# Nanobody replacements at an interface with ABHD11

The target was sn-1-specific diacylglycerol lipase ABHD11.

Target sequence: MLYSKIEGEGKPLLILHGFLGMSDNWKTLANQYVSNGFEVHSIDLRNHGRSFHSEVFNYEIMVDDVLKYCQFKNLKNINLMGHSMGGKVAMLFAVLHPNITDKLIVADIGTKFYPQHHQQILAGLNAVDFSKNPSRSDVEGILSDYISDLGTRQFLLKNLYWETPEHLAFRFNLKVLTANIDEVGKALSDGFVYKKPAFFIRGGHSNYILDADFEGIKNHFPAATFDTIPNAGHWLHAENPALFLEQTLRFLNLVLST

Starting nanobody, numbered sequentially like the target: QVQLQESGGGLVQAGGSLRLSCAASGTLSRYYMMGWYRQAPGKQREWVAGITNSGIKNYADFVKGRFTISRDNAKNTVFLQMNSLKPEDTAVYYCNRKSLVASGGPEPWGKGTQVTVSS

Folding the sequences together gives this model.
Amino acid sequence: MLYSKIEGEGKPLLILHGFLGMSDNWKTLANQYVSNGFEVHSIDLRNHGRSFHSEVFNYEIMVDDVLKYCQFKNLKNINLMGHSMGGKVAMLFAVLHPNITDKLIVADIGTKFYPQHHQQILAGLNAVDFSKNPSRSDVEGILSDYISDLGTRQFLLKNLYWETPEHLAFRFNLKVLTANIDEVGKALSDGFVYKKPAFFIRGGHSNYILDADFEGIKNHFPAATFDTIPNAGHWLHAENPALFLEQTLRFLNLVLST
Amino acid sequence: QVQLQESGGGLVQAGGSLRLSCAASGTLSRYYMMGWYRQAPGKQREWVAGITNSGIKNYADFVKGRFTISRDNAKNTVFLQMNSLKPEDTAVYYCNRKSLVASGGPEPWGKGTQVTVSS
Repeated sequence: MLYSKIEGEGKPLLILHGFLGMSDNWKTLANQYVSNGFEVHSIDLRNHGRSFHSEVFNYEIMVDDVLKYCQFKNLKNINLMGHSMGGKVAMLFAVLHPNITDKLIVADIGTKFYPQHHQQILAGLNAVDFSKNPSRSDVEGILSDYISDLGTRQFLLKNLYWETPEHLAFRFNLKVLTANIDEVGKALSDGFVYKKPAFFIRGGHSNYILDADFEGIKNHFPAATFDTIPNAGHWLHAENPALFLEQTLRFLNLVLST
Repeated sequence: QVQLQESGGGLVQAGGSLRLSCAASGTLSRYYMMGWYRQAPGKQREWVAGITNSGIKNYADFVKGRFTISRDNAKNTVFLQMNSLKPEDTAVYYCNRKSLVASGGPEPWGKGTQVTVSS
């Protein structure tokens, strides 16, 4: 069973984090969605955060994990939001389970293939030797040799925790995620269509969703609409949380007849 | 490696029905989702229908309401019931695993089974 933090009352809103993320990344925004009348489920995907570790890691099993979560919690009609890898999980969930998905929000990821580009991040993470009892500062120093972007380092360092009183570790399953990194960039297969409302939001400084990608996205999501946060990169929900909240709430509050 | 063999094709009049079968030589339940595909002459192969190992079904828009996919994991067989057939359904039909995401490598295809719908 996936770990989640559940807050508030109202229409369920499930939030799926990106690669090497966790539910804690969404804490501030989740509180804002709660204040706007949603029951927010901030989920940790398998091999991430406080969820279980498994040797099996692919999009099919992650979609199945979310389905089992919904069944266990008796959730029959949800709003679903995902960032990056979690956005691809959300897209695949919506196309496979349209009867339990109401609205879909996808943050800064499209339906296309993304060539592997996590090698430096994974090299940095694998360079950390926790048997030497590094401090948080020591870990950041090691990561800075591989990863120049401060925002990316700060995002990754949120995964540090005291595994014991004496030892830090990463919450994610680094070995399995490294071994299966080629899965993360895979495109949605042809023929899947989700016809209900879908909102794709991108960072204006990000290259994850280009204007040229809109047609391919609409082939899978014909009711897709798009918006841009003009002064944000890939971590758009953290870089401009106010505008992210405003744009996503405008979509979530749309009233539709079926 | 699981080998798949399609059967049940043939010539049928428009409005008629056919039931295709896909026999697997190995354990079918190891595949998360099985699918039927088709290829008309001069066209690209296209997905028709899929079924998960738990029985959740999905269909392409052009066949929804007319075709029904099913699976019998005990017999390692996947079926496609095709009703209300149209001339544009004329194609060679294939079964294979259906991945939710596109793989980077080639997937082996069987010989398929010819479906021909006369007007």

Every structure and binding outcome here was predicted, and none was measured.

## CDR3 and the flanking loops

The first trial, I56R+V101I, underperformed the starting design in silico. I56 in CDR2 had rested on target H97, and V101 in CDR3 on target Y59, K186 and A187. The variant could not be placed reliably, so the effects of the new charge and the added bulk remained unresolved.

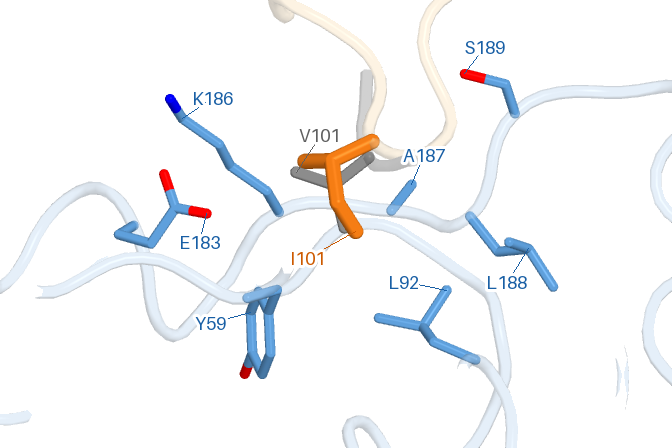
V101I near target Y59, K186 and A187, with the old side chain gray, the new one orange and target residues blue. In every panel, a dashed line is a polar contact in that particular model; some don't hold up in repeat predictions, and the text doesn't count them.

A102K, in CDR3, was more likely to bind, by the model, and became the incumbent. The lysine kept alanine's backbone hydrogen bond to target A187, lay against A187 and S189, and formed a salt bridge with D190, a plausible source of the gain. The pose also shifted: binder R30 and Y31 engaged target D64, while binder I56 and K98 lost contacts.

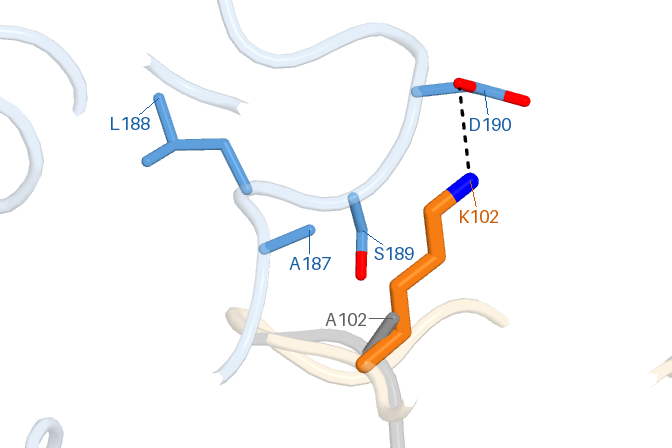
A102K beside target A187, L188, S189 and D190.

S29Y underperformed the incumbent in silico. This CDR1 serine had only grazed target E60, and the tyrosine found no lasting partner. So small a change in contacts did not explain the decline.

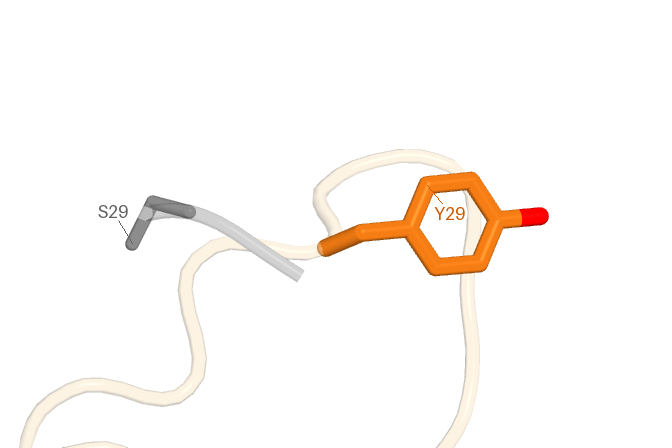
S29Y, with no target residue near enough to draw.

With T52N+N58S in CDR2, the nanobody was far less likely to bind, by the model. T52 had leaned on target F192, while N58 had hydrogen-bonded to the backbone of target G191 and touched V193. No dependable pose emerged. Asparagine may have been too polar for the aromatic ring, or serine too short to reach the backbone.

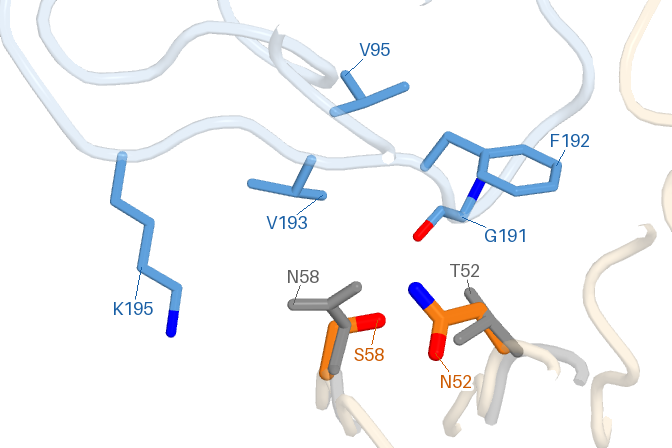
T52N+N58S laid onto the earlier pose, near target G191, F192 and V193.

## CDR1 and the acidic helix

R30Y+G104V underperformed in silico. The CDR1 arginine's salt bridge to target D64 disappeared, and valine in CDR3 did not keep even glycine's faint contact with target F113. As the pose moved, binder Y31 lost its hold on target E60, D64 and L96, which new contacts from binder Y32 and K98 apparently did not offset.

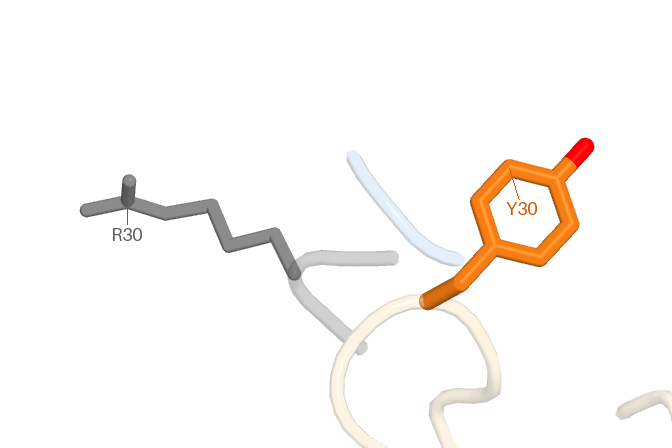
R30Y, with no target residue close enough to show.

R30K+Y31K+S99F fell far below the incumbent in silico. Neither lysine engaged the target steadily, so R30's salt bridge was lost along with Y31's packing and its hydrogen bond to target D64. In CDR3, F99 kept the backbone bond to target S189. Positive charge alone thus seemed insufficient to hold this acidic helix.

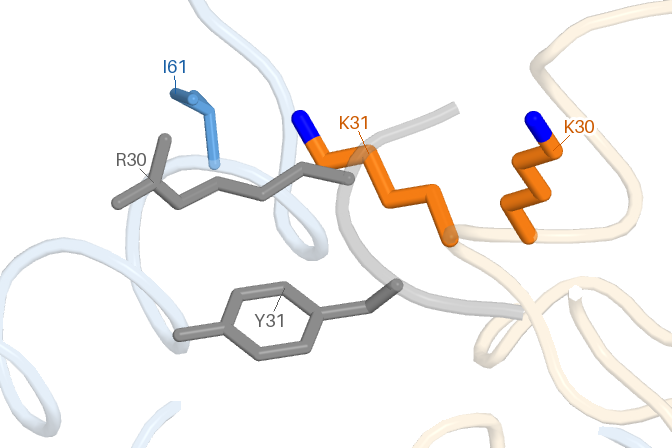
R30K+Y31K near target I61.

R30N+S99N+L100V was about as likely to bind as the incumbent, by the model, and was not retained. N30 merely brushed target D64, suggesting that the salt bridge was dispensable in this combination. N99 preserved the backbone bond to target S189, and V100 covered the same target residues as leucine: E60, L92, L96 and F192.

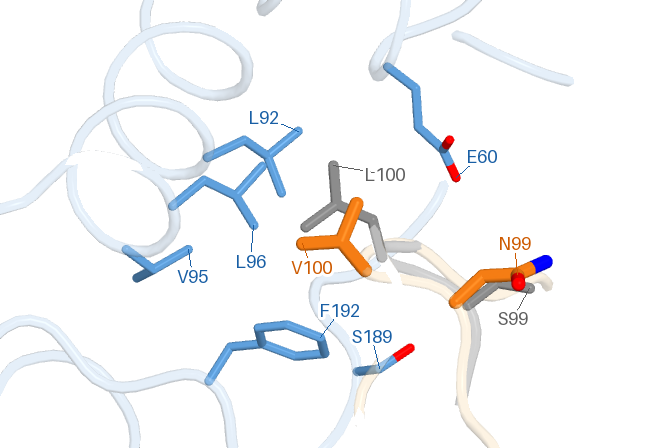
S99N+L100V among target E60, L92, L96, S189 and F192.

R30W alone underperformed by a wide margin in silico. It removed the charge that had paired with target D64, and the complex could no longer be modelled with confidence. Since asparagine had been tolerated here, the bulky ring was a likelier cause than the lost charge.

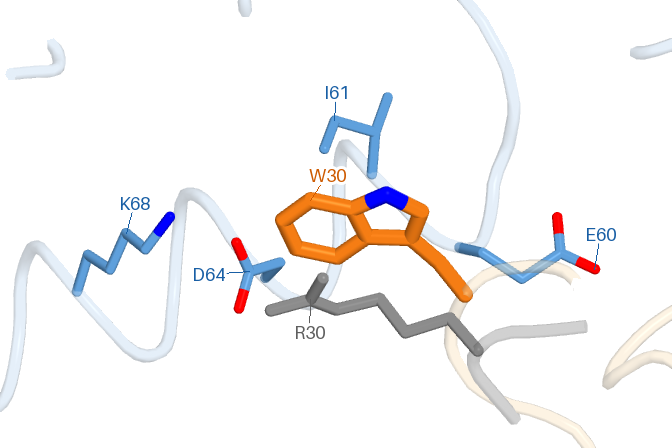
R30W near target E60, I61, D64 and K68.

The model rated S29T+Y31R+K102Y much less likely to bind. Beyond altering a marginal contact with target E60, it removed both the ring that had lain on target E60, D64 and L96 and the lysine paired with target D190. Either loss could have mattered, but no reliable pose was available to distinguish them.

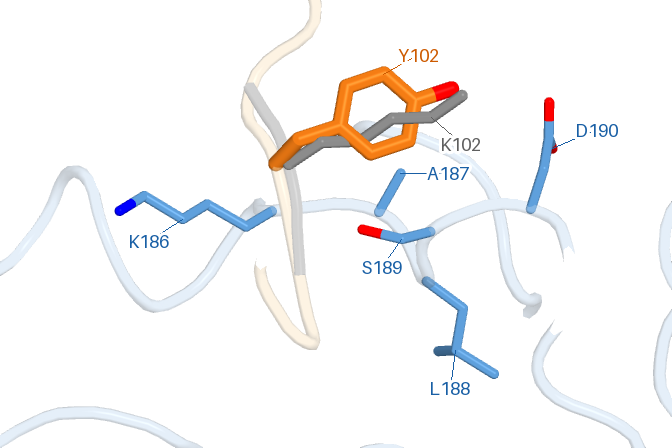
K102Y alongside target residues K186 to D190.

## The surface around target L96 and F192

M33Q+S103T underperformed in silico. M33 in CDR1 had sat against target G191 and F192, whereas the more polar glutamine only skimmed F192. Position 103 in CDR3 remained peripheral, and binder Y31 lost its packing on target E60 and L96. Poorer nonpolar coverage was a reasonable explanation, though neither replacement was tested alone.

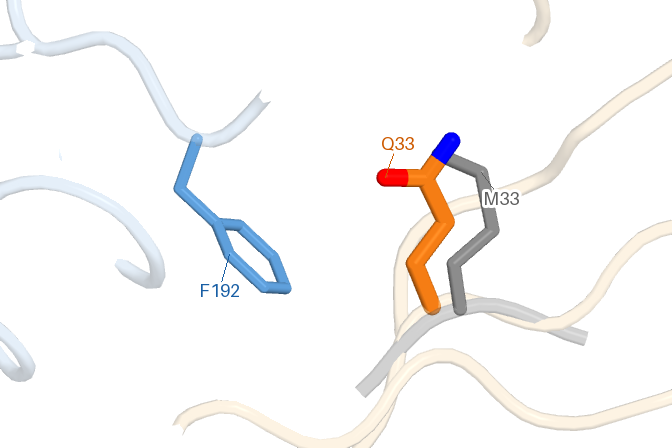
M33Q next to target F192.

L100G+K102F was far less likely to bind, by the model, and yielded no trustworthy pose. Glycine had no side chain to lay against target L92, L96 and F192, and phenylalanine could not form a salt bridge with target D190. CDR3 probably lost a hydrophobic and a charged anchor together.

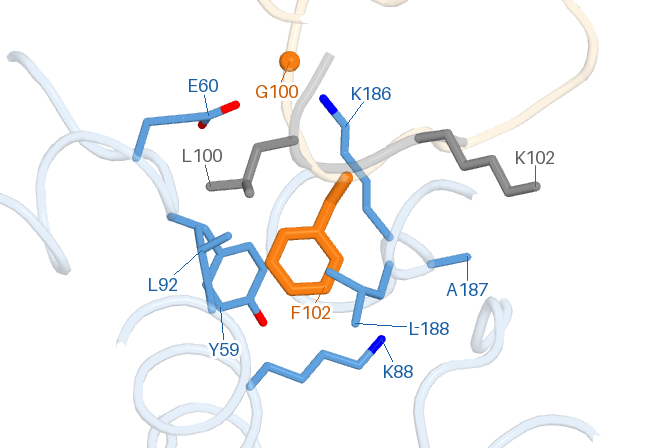
L100G+K102F near target Y59, E60, L92 and A187.

S54N outperformed the incumbent in silico and was carried forward. The CDR2 serine had made no persistent contact, but the longer asparagine hydrogen-bonded to the backbone of target L96, probably securing that edge of the site. Binder K102 also gained packing on target L188 and a backbone bond to S189.

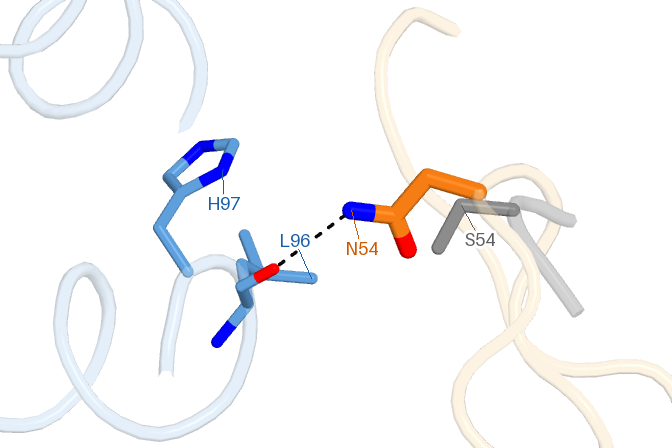
S54N beside target L96 and H97.

L100Y left the new incumbent much less likely to bind, by the model. Tyrosine retained target L96, F192 and the backbone pairing with S189, but lost leucine's contacts with E60 and L92. The larger ring appeared to seat incompletely in this setting.

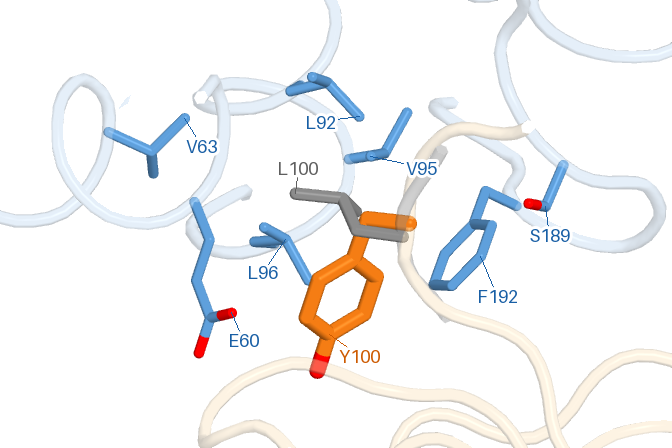
L100Y among target E60, L92, L96 and F192.

M33I+L100Y outperformed the incumbent in silico and succeeded it. Isoleucine covered target G191 and F192 as methionine had. Y100 now reached target E60 and L92 as well as L96 and F192, and its backbone hydrogen-bonded to E60. Only M33I separated this trial from the previous one, so the shorter, branched side chain may have let the tyrosine settle, although M33I was never tested with leucine at 100.

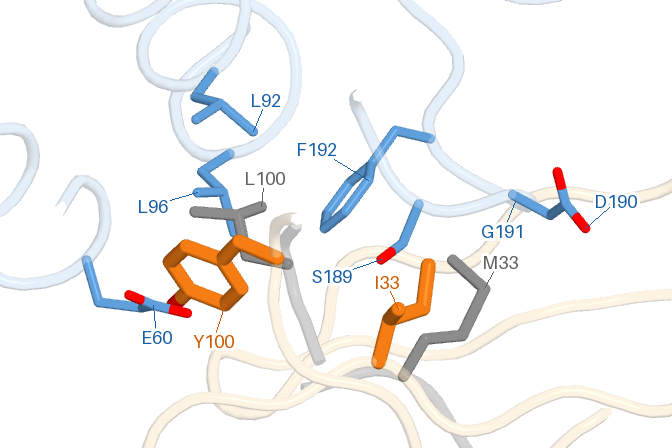
M33I+L100Y against target E60, L92, L96, G191 and F192.

K57I+S99G+G104I was more likely to bind, by the model, and became the next incumbent. Position 57 in CDR2 stayed out of steady contact, and G99 kept the backbone bond to target S189. I104 packed against target F113, D182 and K186, where glycine had hardly made contact, while binder Y100 gained target V63. The added packing may have helped, but the replacements were not separated, and valine at 104 had earlier found no partner in another background.

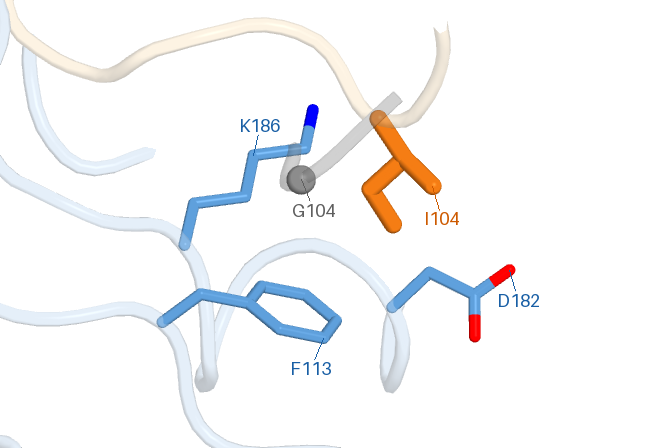
G104I near target F113, D182 and K186.

I33R+G99P+Y100L underperformed in silico and was set aside. R33 stayed on target F192 but exchanged packing on G191 for a hydrogen bond to the backbone of D190, while the binder's framework Y37 lost its contacts with D190. P99 retained the bond to target S189, and L100 gave up target V63 and the hydrogen bond to E60. The arginine's new bond apparently did not repay these losses.

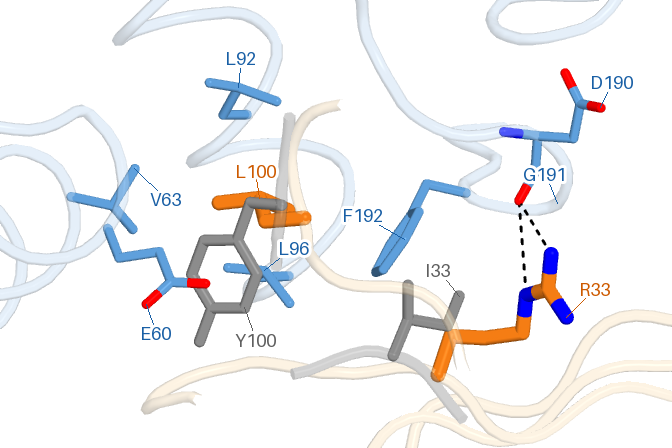
I33R+Y100L near target V63, L96, D190 and F192.

## The assembled interface

The best design combined M33I, S54N, K57I, S99G, L100Y, A102K and G104I. It had a confidently predicted interface and far outperformed the starting nanobody in silico.

Final sequence: QVQLQESGGGLVQAGGSLRLSCAASGTLSRYYIMGWYRQAPGKQREWVAGITNNGIINYADFVKGRFTISRDNAKNTVFLQMNSLKPEDTAVYYCNRKGYVKSIGPEPWGKGTQVTVSS

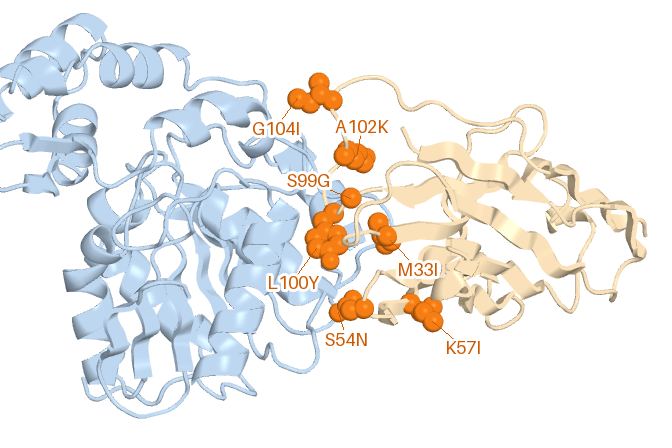
The whole final complex, with the target pale blue, the binder pale orange and side chains that differ from the start as orange spheres.

The predictions favored a hydrophobic side chain at binder position 100, set against target L92, L96 and F192, with a nonpolar residue at 33 covering target G191 and F192. These positions were best chosen together: leucine suited M33, as did valine in one combination, whereas tyrosine succeeded only with I33. Around them, the CDR3 backbone bonded to target A187 and S189, and position 99 kept its bond with every side chain tried.

At the edges, the model favored lysine at binder position 102 for target D190, tyrosine at 31 for target E60 and D64, and asparagine at 54 for the backbone of target L96. The binder's T52 and N58 were worth retaining, and its I104 offered further packing on target F113.

The predictions argued against large aromatics at binder positions 29 and 30, and against tyrosine at 100 with M33. Polar or charged residues at 33, basic residues at 31, aromatics at 102 and glycine at 100 were also disfavored, though each was seen only alongside other replacements.